# Varying an antibody Fv against UPF0235 protein FIV46_04885

Our target was UPF0235 protein FIV46_04885, from Alphaproteobacteria.

Target sequence: MTVLIRKTKSSVLLPVRLTPNASKNELGDVERDAAGQQVLKARVTVVPEKGKANKALVKLLSKELGIPASQISVASGATNRNKQIEISGDPDDLFTQITDWMKGRST

Starting Fv, with VH and VL each numbered sequentially: VH: QVQLVQSGAEVKKPGASVKVSCKASGYTFTSYLLNWVRQAPGQGLEWMGEIIPAVGKTYYDEKFQGRVTMTRDTSISTAYMELSRLRSDDTAVYYCARLRGNSFPNFKYWGQGTTVTVSS VL: DIQMTQSPSFLSASVGDRVTITCRASQSIINFLAWYQQKPEKAPKRLIYKASTLSSGVPSRFSGSGSGTEFTLTISSLQPEDFATYYCQQYYEKPLTFGQGTKLEIK

The two are predicted to dock like this:
């Protein structure tokens, strides 16, 4: 079973595929990419101008996960729709919190 | 228990540099961000920046960019903050502080503070 | 940058008084706000986080409320040990910023 989020020494990594210029801001389902890896879908209404879509994504994640934006960054894929999002903090606590958040969405 | 123990007070002349240390114990040093906050005499608290000890990545407030360097030595669980080209308005108490945990990056744990005095 | 403005800057009160300190953010910080108490020559002590959650070991006479841009710290019955300087701090976005402080003195 492929795990969406991975722990590092001081963070977790969350793969996100971002669709800018959408009709609404929302986090979608977890889907598999072409390589079979899980990815969280996200949509933001802002246009894909330098940095604006990433800022909107971070705000959306902050609101939905209950994690302050100060702990959320784009670790890779700043100009790419496929992004690795790094969430800083205790990896075990973050893993549990995000996993519980994902379970709560499926009910 | 979590402890952050800082180096002792320093007196510096304008134009010099200071390097303050912060030794961590009671937790896994590389699992949490460390932050540096300062307070000038009679003034409020001012955030300077952060370091991710596992990888050494830093983020500085713009007002310190170019003058501050935050580093760490993971083998001795110690973080460092160096401020260069000191001026009299850099006179302050300098604190290291750790976030509580994953969802609440507010400062539960503080070092005892290091007084840096910049005078001619 | 998110500016935090506290009011009042200075407050004189008597033991037993109810005291309210306000903190205003220049943009929404949701509920990612902390309150600190600082006594002379001591490191700050966190009282409240997430706008209203009391830190362990902090007396129940302290409470916090608010969301978005306006927040309050309330001390329901002031005690002699409560004379200190109080700071709010947002941790929603970097740079992390503090209010300018409220000095609470004995009348």
């Amino acid at each position: 079973m492929t795990v969406l989020i991975r722990k590092t020494k001081s963070s977790v990594l969350l793969p996100v595929r971002l669709t800018p210029n959408a009709s609404k801001n929302e986090l979608g389902d977890v889907e598999r990419d072409a390589a079979g890896q899980q990815v969280l879908k996200a949509r933001v209404t802002v246009v894909p101008e330098k940095g604006k879509a990433n800022k909107a994504l971070v705000k959306l994640l902050s609101k939905e996960l209950g994690i302050p934006a100060s702990q959320i960054s784009v670790a890779s894929g700043a100009t790419n729709r496929n992004k690795q999002i790094e969430i800083s903090g205790d990896p075990d606590d973050l893993f549990t919190q995000i996993t519980d958040w994902m379970k709560g969405r499926s009910t | 228990q979590v402890q952050l123990v800082q180096s002792g007070a320093e007196v510096k002349k304008p134009g010099a540099s200071v390097k303050v240390s912060c030794k961590a114990s009671g937790y896994t040093f590389t699992s949490y961000l460390l932050n540096w906050v300062r307070q000038a005499p009679g003034q409020g608290l001012e955030w300077m920046g952060e370091i991710i000890p596992a990888v050494g990545k830093t983020y500085y407030d713009e007002k310190f960019q170019g003058r501050v360097t935050m580093t760490r030595d993971t083998s001795i669980s110690t973080a460092y903050m160096e401020l260069s080209r000191l001026r009299s308005d850099d006179t302050a108490v300098y604190y290291c502080a750790r976030l509580r945990g994953n969802s609440f990056p507010n400062f539960k744990y503080w070092g005892q503070g290091t007084t840096v005095t910049v005078s001619s | 940058d998110i500016q935090m403005t506290q009011s009042p800057s200075f407050l004189s009160a008597s033991v037993g008084d109810r005291v309210t300190i306000t903190c205003r953010a220049s943009q929404s910080i949701i509920n990612f706000l902390a309150w600190y108490q600082q006594k002379p020559e001591k490191a700050p002590k966190r009282l409240i986080y997430k706008a209203s959650t009391l830190s362990s070991g902090v007396p129940s006479r302290f409470s916090g409320s608010g969301s978005g841009t306006e927040f309050t710290l309330t001390i329901s019955s002031l005690q002699p040990e409560d004379f200190a300087t109080y700071y709010c701090q947002q941790y929603y976005e970097k740079p992390l910023t503090f209010g300018q402080g409220t000095k609470l003195e004995i009348k």

Every structure and every effect on binding here came from a structure prediction model's assessment of the interface, and none was measured.

## CDR-L1 and CDR-L3

We began with VL isoleucine 30 to histidine, and predicted affinity fell relative to the starting design, our baseline. Ile30, in CDR-L1, had rested against Lys63 in a target helix, whereas the histidine variant could not be placed reliably. A lysine's long hydrocarbon stem may simply suit an aliphatic neighbour better than a polar ring.

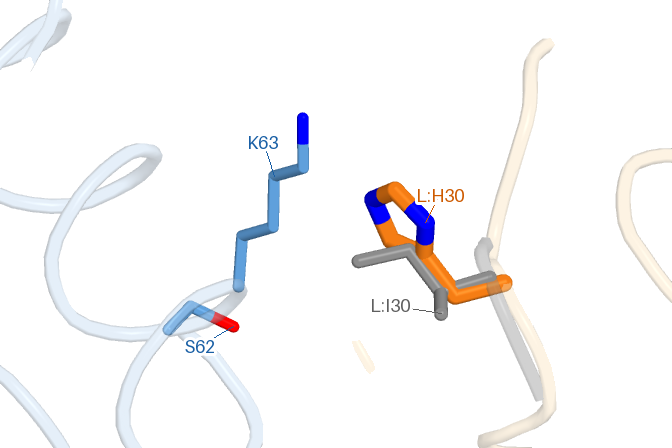
VL isoleucine 30 to histidine, with the old side chain in gray, the new one in orange, and target Ser62 and Lys63 in blue. Dashes in these pictures mark polar contacts in a single prediction; the description keeps to bonds found in a majority of the models.

Two residues along, VL phenylalanine 32 to tryptophan was predicted to impair binding. Phe32 had lain across the target loop of Gly66, Ile67 and Pro68. Tryptophan yielded no trustworthy geometry, so we could only suspect that its larger ring fitted that surface less well.

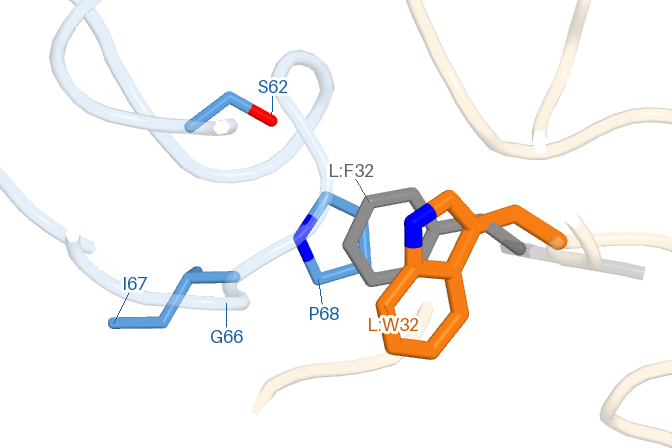
VL phenylalanine 32 to tryptophan, beside target Ser62, Gly66, Ile67 and Pro68.

In CDR-L3, VL glutamate 93 to tyrosine gave a predicted loss. Glu93 had only grazed target Ser70, and the variant's pose was uncertain, so the contacts offered no explanation.

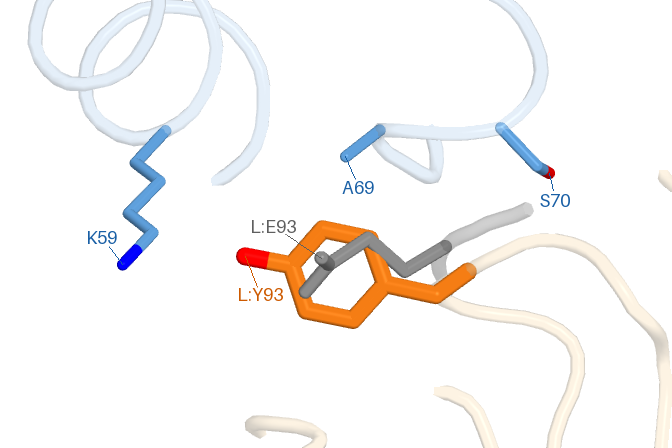
VL glutamate 93 to tyrosine, with target Lys59, Ala69 and Ser70.

Back in CDR-L1, VL phenylalanine 32 to asparagine was expected to reduce affinity. This removed the ring that had covered target Gly66 through Pro68, and no dependable arrangement emerged. With both a larger aromatic and a small amide faring worse, the loop seemed to prefer a nonpolar face about the size of phenylalanine.

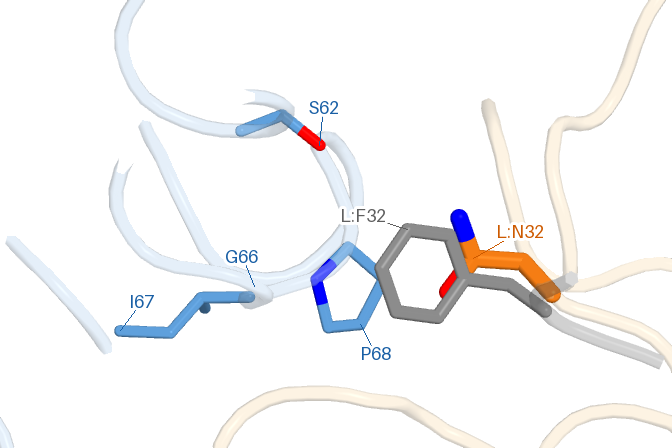
VL phenylalanine 32 to asparagine, overlaid on the baseline's pose, with target Ser62, Gly66, Ile67 and Pro68.

## CDR-H1 and other contact loops

On the other chain, predicted affinity fell when we changed VH serine 31 to phenylalanine. Ser31, in CDR-H1, had just brushed target Asp90. The variant was not modelled with confidence, though a bulky hydrophobic ring was plausibly a poor neighbour for that charged loop residue.

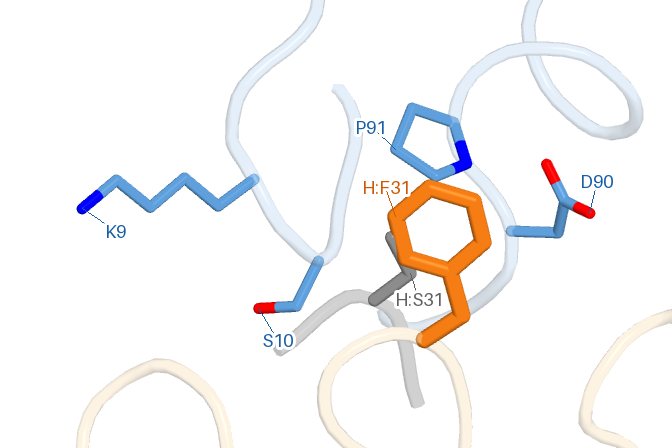
VH serine 31 to phenylalanine, with target Lys9, Ser10, Asp90 and Pro91.

VH proline 105 to methionine, in CDR-H3, brought a predicted loss. Pro105 had sat against target Gln71, and where the methionine would lie remained unclear. Because proline restricts the backbone, the change may have cost the loop its shape as well as a snug contact.

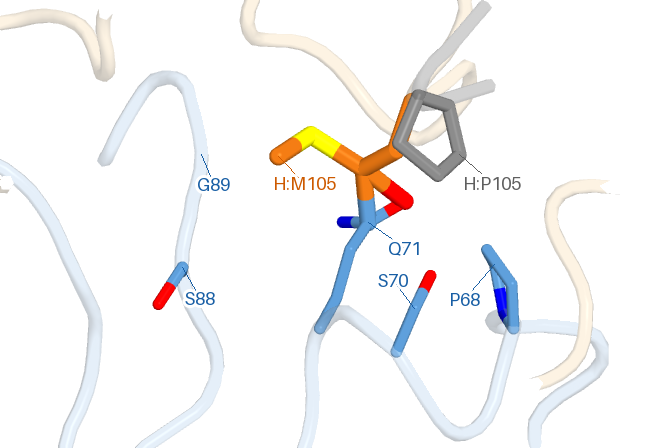
VH proline 105 to methionine, with target Pro68, Ser70, Gln71, Ser88 and Gly89.

With VH serine 31 to aspartate, predicted affinity stayed about level. Aspartate skimmed target Asp90 just as serine had, while VH Asn102 lost its packing against target Asp93. Position 31 apparently tolerated a small polar residue, even an acidic one. The starting design remained our baseline.

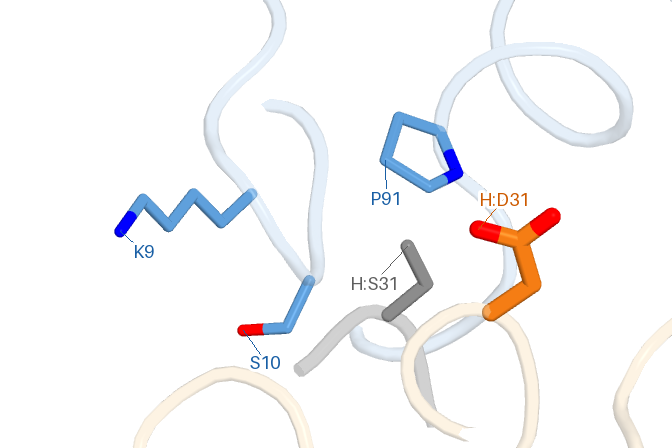
VH serine 31 to aspartate, with target Lys9, Ser10 and Pro91.

Next came VH leucine 33 to phenylalanine, and a large predicted gain. Leu33 had made no consistent contact with the target. The phenyl ring reached target Ser88 and Gly89, where a strand gives way to a loop. Glycine leaves its backbone exposed, which probably gave the flat ring a good surface to lie on. This variant became the baseline.

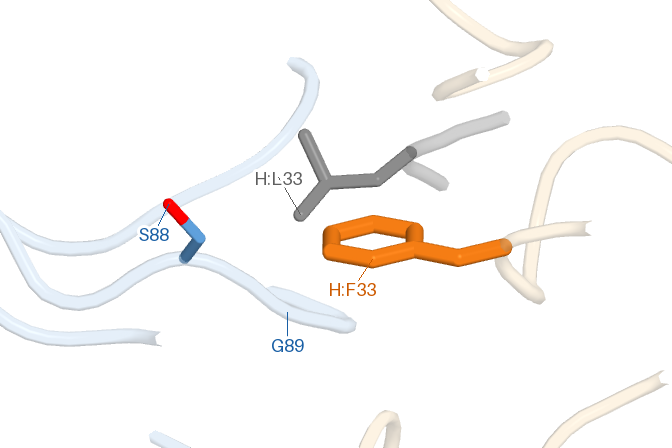
VH leucine 33 to phenylalanine, beside target Ser88 and Gly89.

From there, VH phenylalanine 33 to lysine was predicted to impair binding. Lysine formed hydrogen bonds to target Gln71 and Ser88, but the ring's packing disappeared, and VH Val55 in CDR-H2 lost touch with target Lys9 and Ser10. The new bonds presumably could not repay both the lost packing and the cost of drawing a charge out of water.

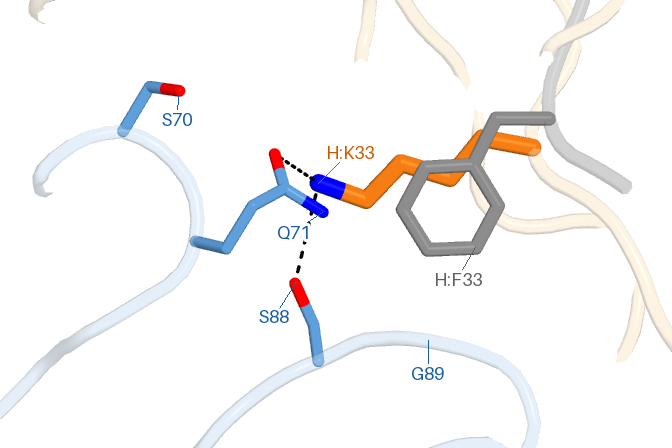
VH phenylalanine 33 to lysine, with target Ser70, Gln71, Ser88 and Gly89.

What about VH phenylalanine 33 to tyrosine? Predicted affinity fell. Tyrosine kept the packing against target Ser88 and Gly89 and added hydrogen bonds to the backbone of target Ser10 and Gly89, yet VH Val55 came away from Ser10. Making room for the hydroxyl may have disturbed the surrounding fit. As with lysine, extra hydrogen bonds did not mean better predicted binding, and we kept Phe33.

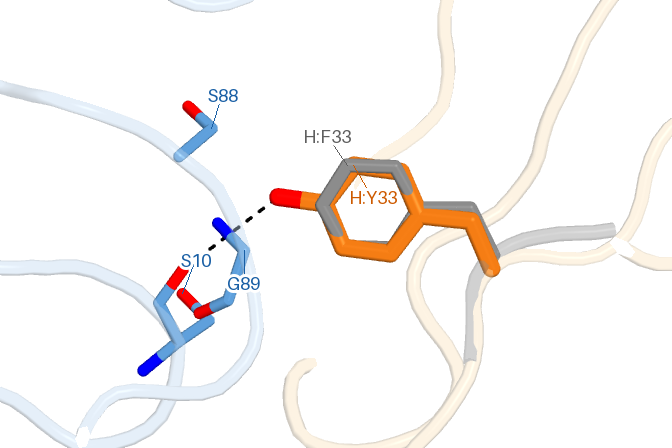
VH phenylalanine 33 to tyrosine, with target Ser10, Ser88 and Gly89.

We then paired VH serine 31 to tyrosine with VL tyrosine 92 to valine, for a large predicted loss. VH Ser31 had scarcely met target Asp90, but VL Tyr92 had leaned on target Ala69 and made backbone-to-backbone hydrogen bonds with Ala69 and Ser70. The variant had no reliable pose. A short, branched valine might have upset that pairing, or a ring at VH position 31 might again have been unwelcome. We could not separate the two.

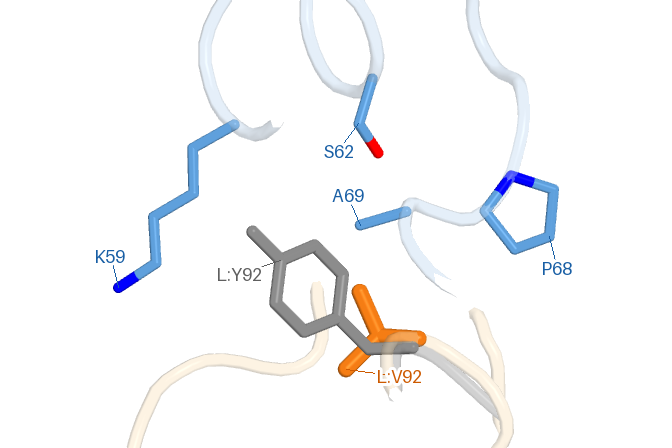
VL tyrosine 92 to valine, with target Lys59, Ser62, Pro68 and Ala69.

## CDR-H3 and CDR-L3

Together, VH leucine 99 to valine and VH serine 103 to asparagine were predicted to improve binding. Neither residue at position 99 engaged the target steadily. Asn103 preserved serine's backbone hydrogen bond to target Gln71 and its packing against Gly89, but dropped a hydrogen bond to the Asp90 backbone.

Elsewhere, VH Phe33 picked up target Ser10 as VH Val55 released it, and VH Phe104 gained contact with target Gln71. That suggested a resettling of the loops, although neither change could take the credit alone. Both went into the baseline.

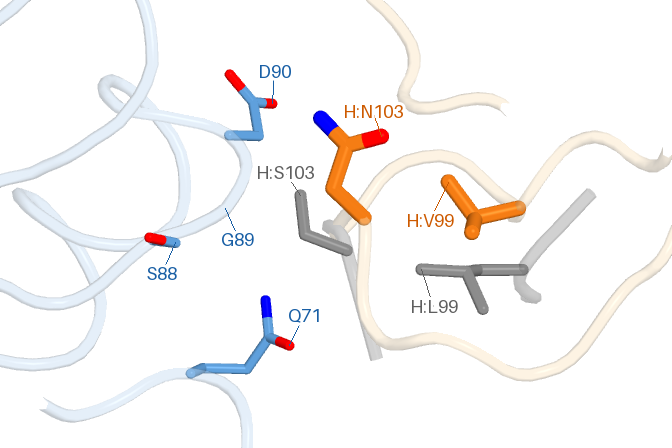
VH leucine 99 to valine and serine 103 to asparagine, with target Gln71, Ser88, Gly89 and Asp90.

Changing VL glutamate 93 to arginine was expected to reduce affinity. Where glutamate had hardly reached target Ser70, arginine lay against target Ala69, so the contacts did not account for the loss. Since tyrosine had also fared worse here, the negative charge itself may have been useful.

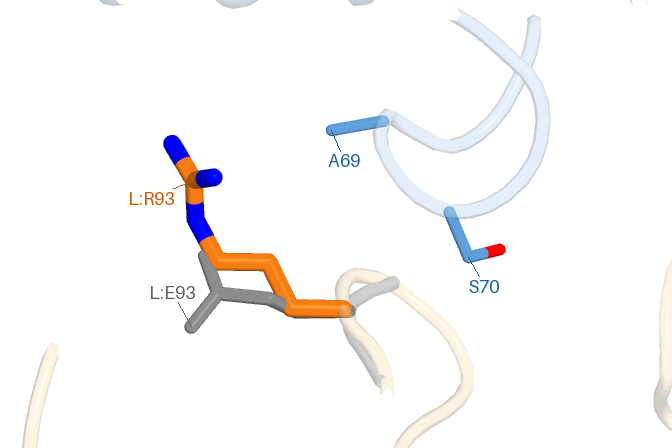
VL glutamate 93 to arginine, beside target Ala69 and Ser70.

Next door, predicted affinity rose with VL lysine 94 to arginine. Lysine had rested against target Ser70, and arginine held that contact while adding a hydrogen bond to the Ser70 backbone. Its longer reach and broad guanidinium group probably allowed this bond without sacrificing charge or packing. We carried Arg94 forward.

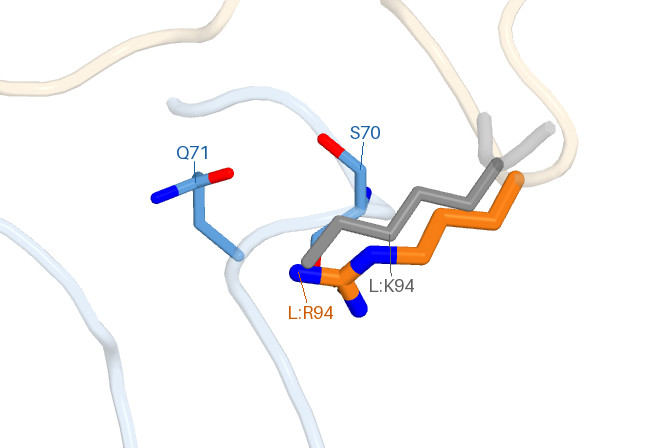
VL lysine 94 to arginine, beside target Ser70 and Gln71.

VH asparagine 103 to tyrosine was predicted to impair binding severely. The ring touched target Gln71, Gly89, Leu94 and Gln97, the tyrosine hydrogen-bonded to Gln97, and VH Asn102 gained packing against target Asp90. However, the backbone hydrogen bond from position 103 to Gln71 vanished. VH Phe104 also lost target Gln71 and Leu94, and VH Phe33 lost target Ser10. Tyrosine seemed to have won its contacts by displacing better ones, so Asn103 stayed.

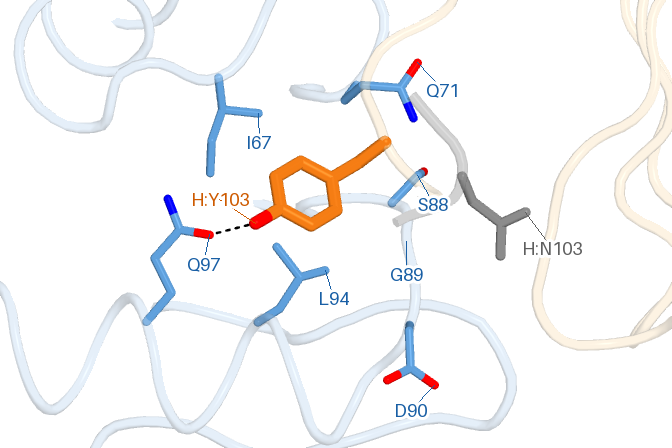
VH asparagine 103 to tyrosine, among target residues including Gln71, Gly89, Asp90, Leu94 and Gln97.

VH arginine 100 to glycine produced a predicted gain. Neither residue made lasting contact with the target, so any explanation had to be indirect. Glycine may have let CDR-H3 adopt a more comfortable conformation, or removing a bulky, charged side chain may have helped. This variant became the baseline.

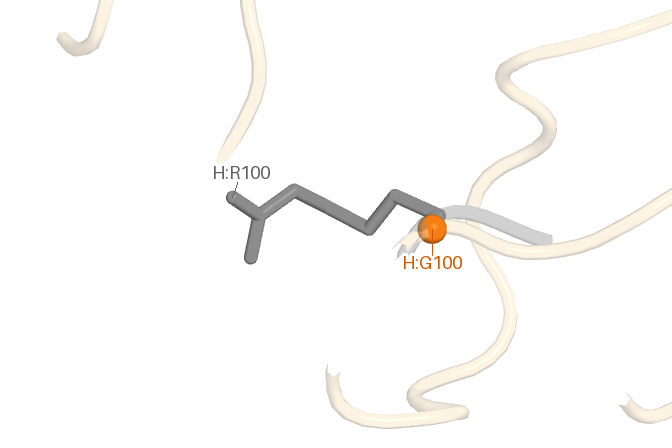
VH arginine 100 to glycine, with no target residue near enough to be drawn.

## The interface as a whole

Our best design carried VH Phe33, Val99, Gly100 and Asn103 together with VL Arg94. It showed a large predicted gain over the start, and its interface was modelled with confidence.

Final Fv: VH: QVQLVQSGAEVKKPGASVKVSCKASGYTFTSYFLNWVRQAPGQGLEWMGEIIPAVGKTYYDEKFQGRVTMTRDTSISTAYMELSRLRSDDTAVYYCARVGGNNFPNFKYWGQGTTVTVSS VL: DIQMTQSPSFLSASVGDRVTITCRASQSIINFLAWYQQKPEKAPKRLIYKASTLSSGVPSRFSGSGSGTEFTLTISSLQPEDFATYYCQQYYERPLTFGQGTKLEIK

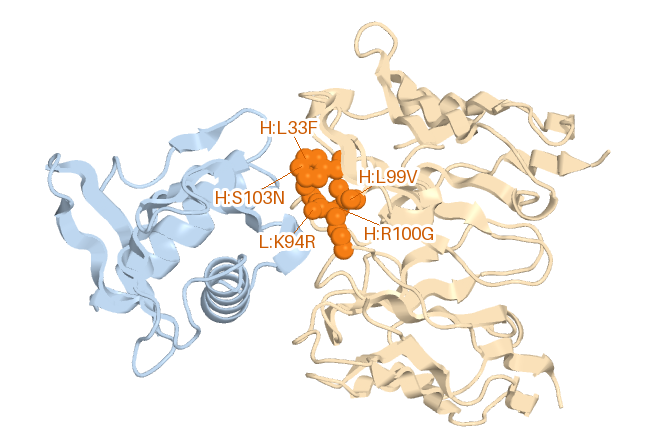
The whole final complex, with the target in pale blue, the Fv in pale orange, and side chains that differ from the start as orange spheres.

So what did this target want? Along its stretch from Lys63 to Gln71, the predictions favored close packing supported by hydrogen bonds involving the backbone. Aliphatic VL Ile30 met target Lys63, and the ring of VL Phe32 covered Gly66 through Pro68. VL Tyr91 and Tyr92 lay against target Pro68 and Ala69, respectively, and both bonded through their backbones to Ser70, whose own backbone accepted a bond from VL Arg94. VH Pro105 met target Gln71, while VH Phe104 spanned Ile67, Pro68, Gln71 and Leu94.

Around target Ser88 to Asp90 and nearby Lys9 and Ser10, the predictions favored a plain phenyl ring at VH position 33, with VH Val55 against Lys9 and VH Asn102 pairing backbones with Asp90. They also favored a compact polar residue at VH position 103, glycine at VH position 100, and keeping glutamate at VL position 93.

They argued against bulky rings at VH positions 31 and 103, a charge or hydroxyl at VH position 33, and the replacements tried for VL Ile30, VL Phe32 and VH Pro105. Above all, they favored new hydrogen bonds only where the existing packing survived.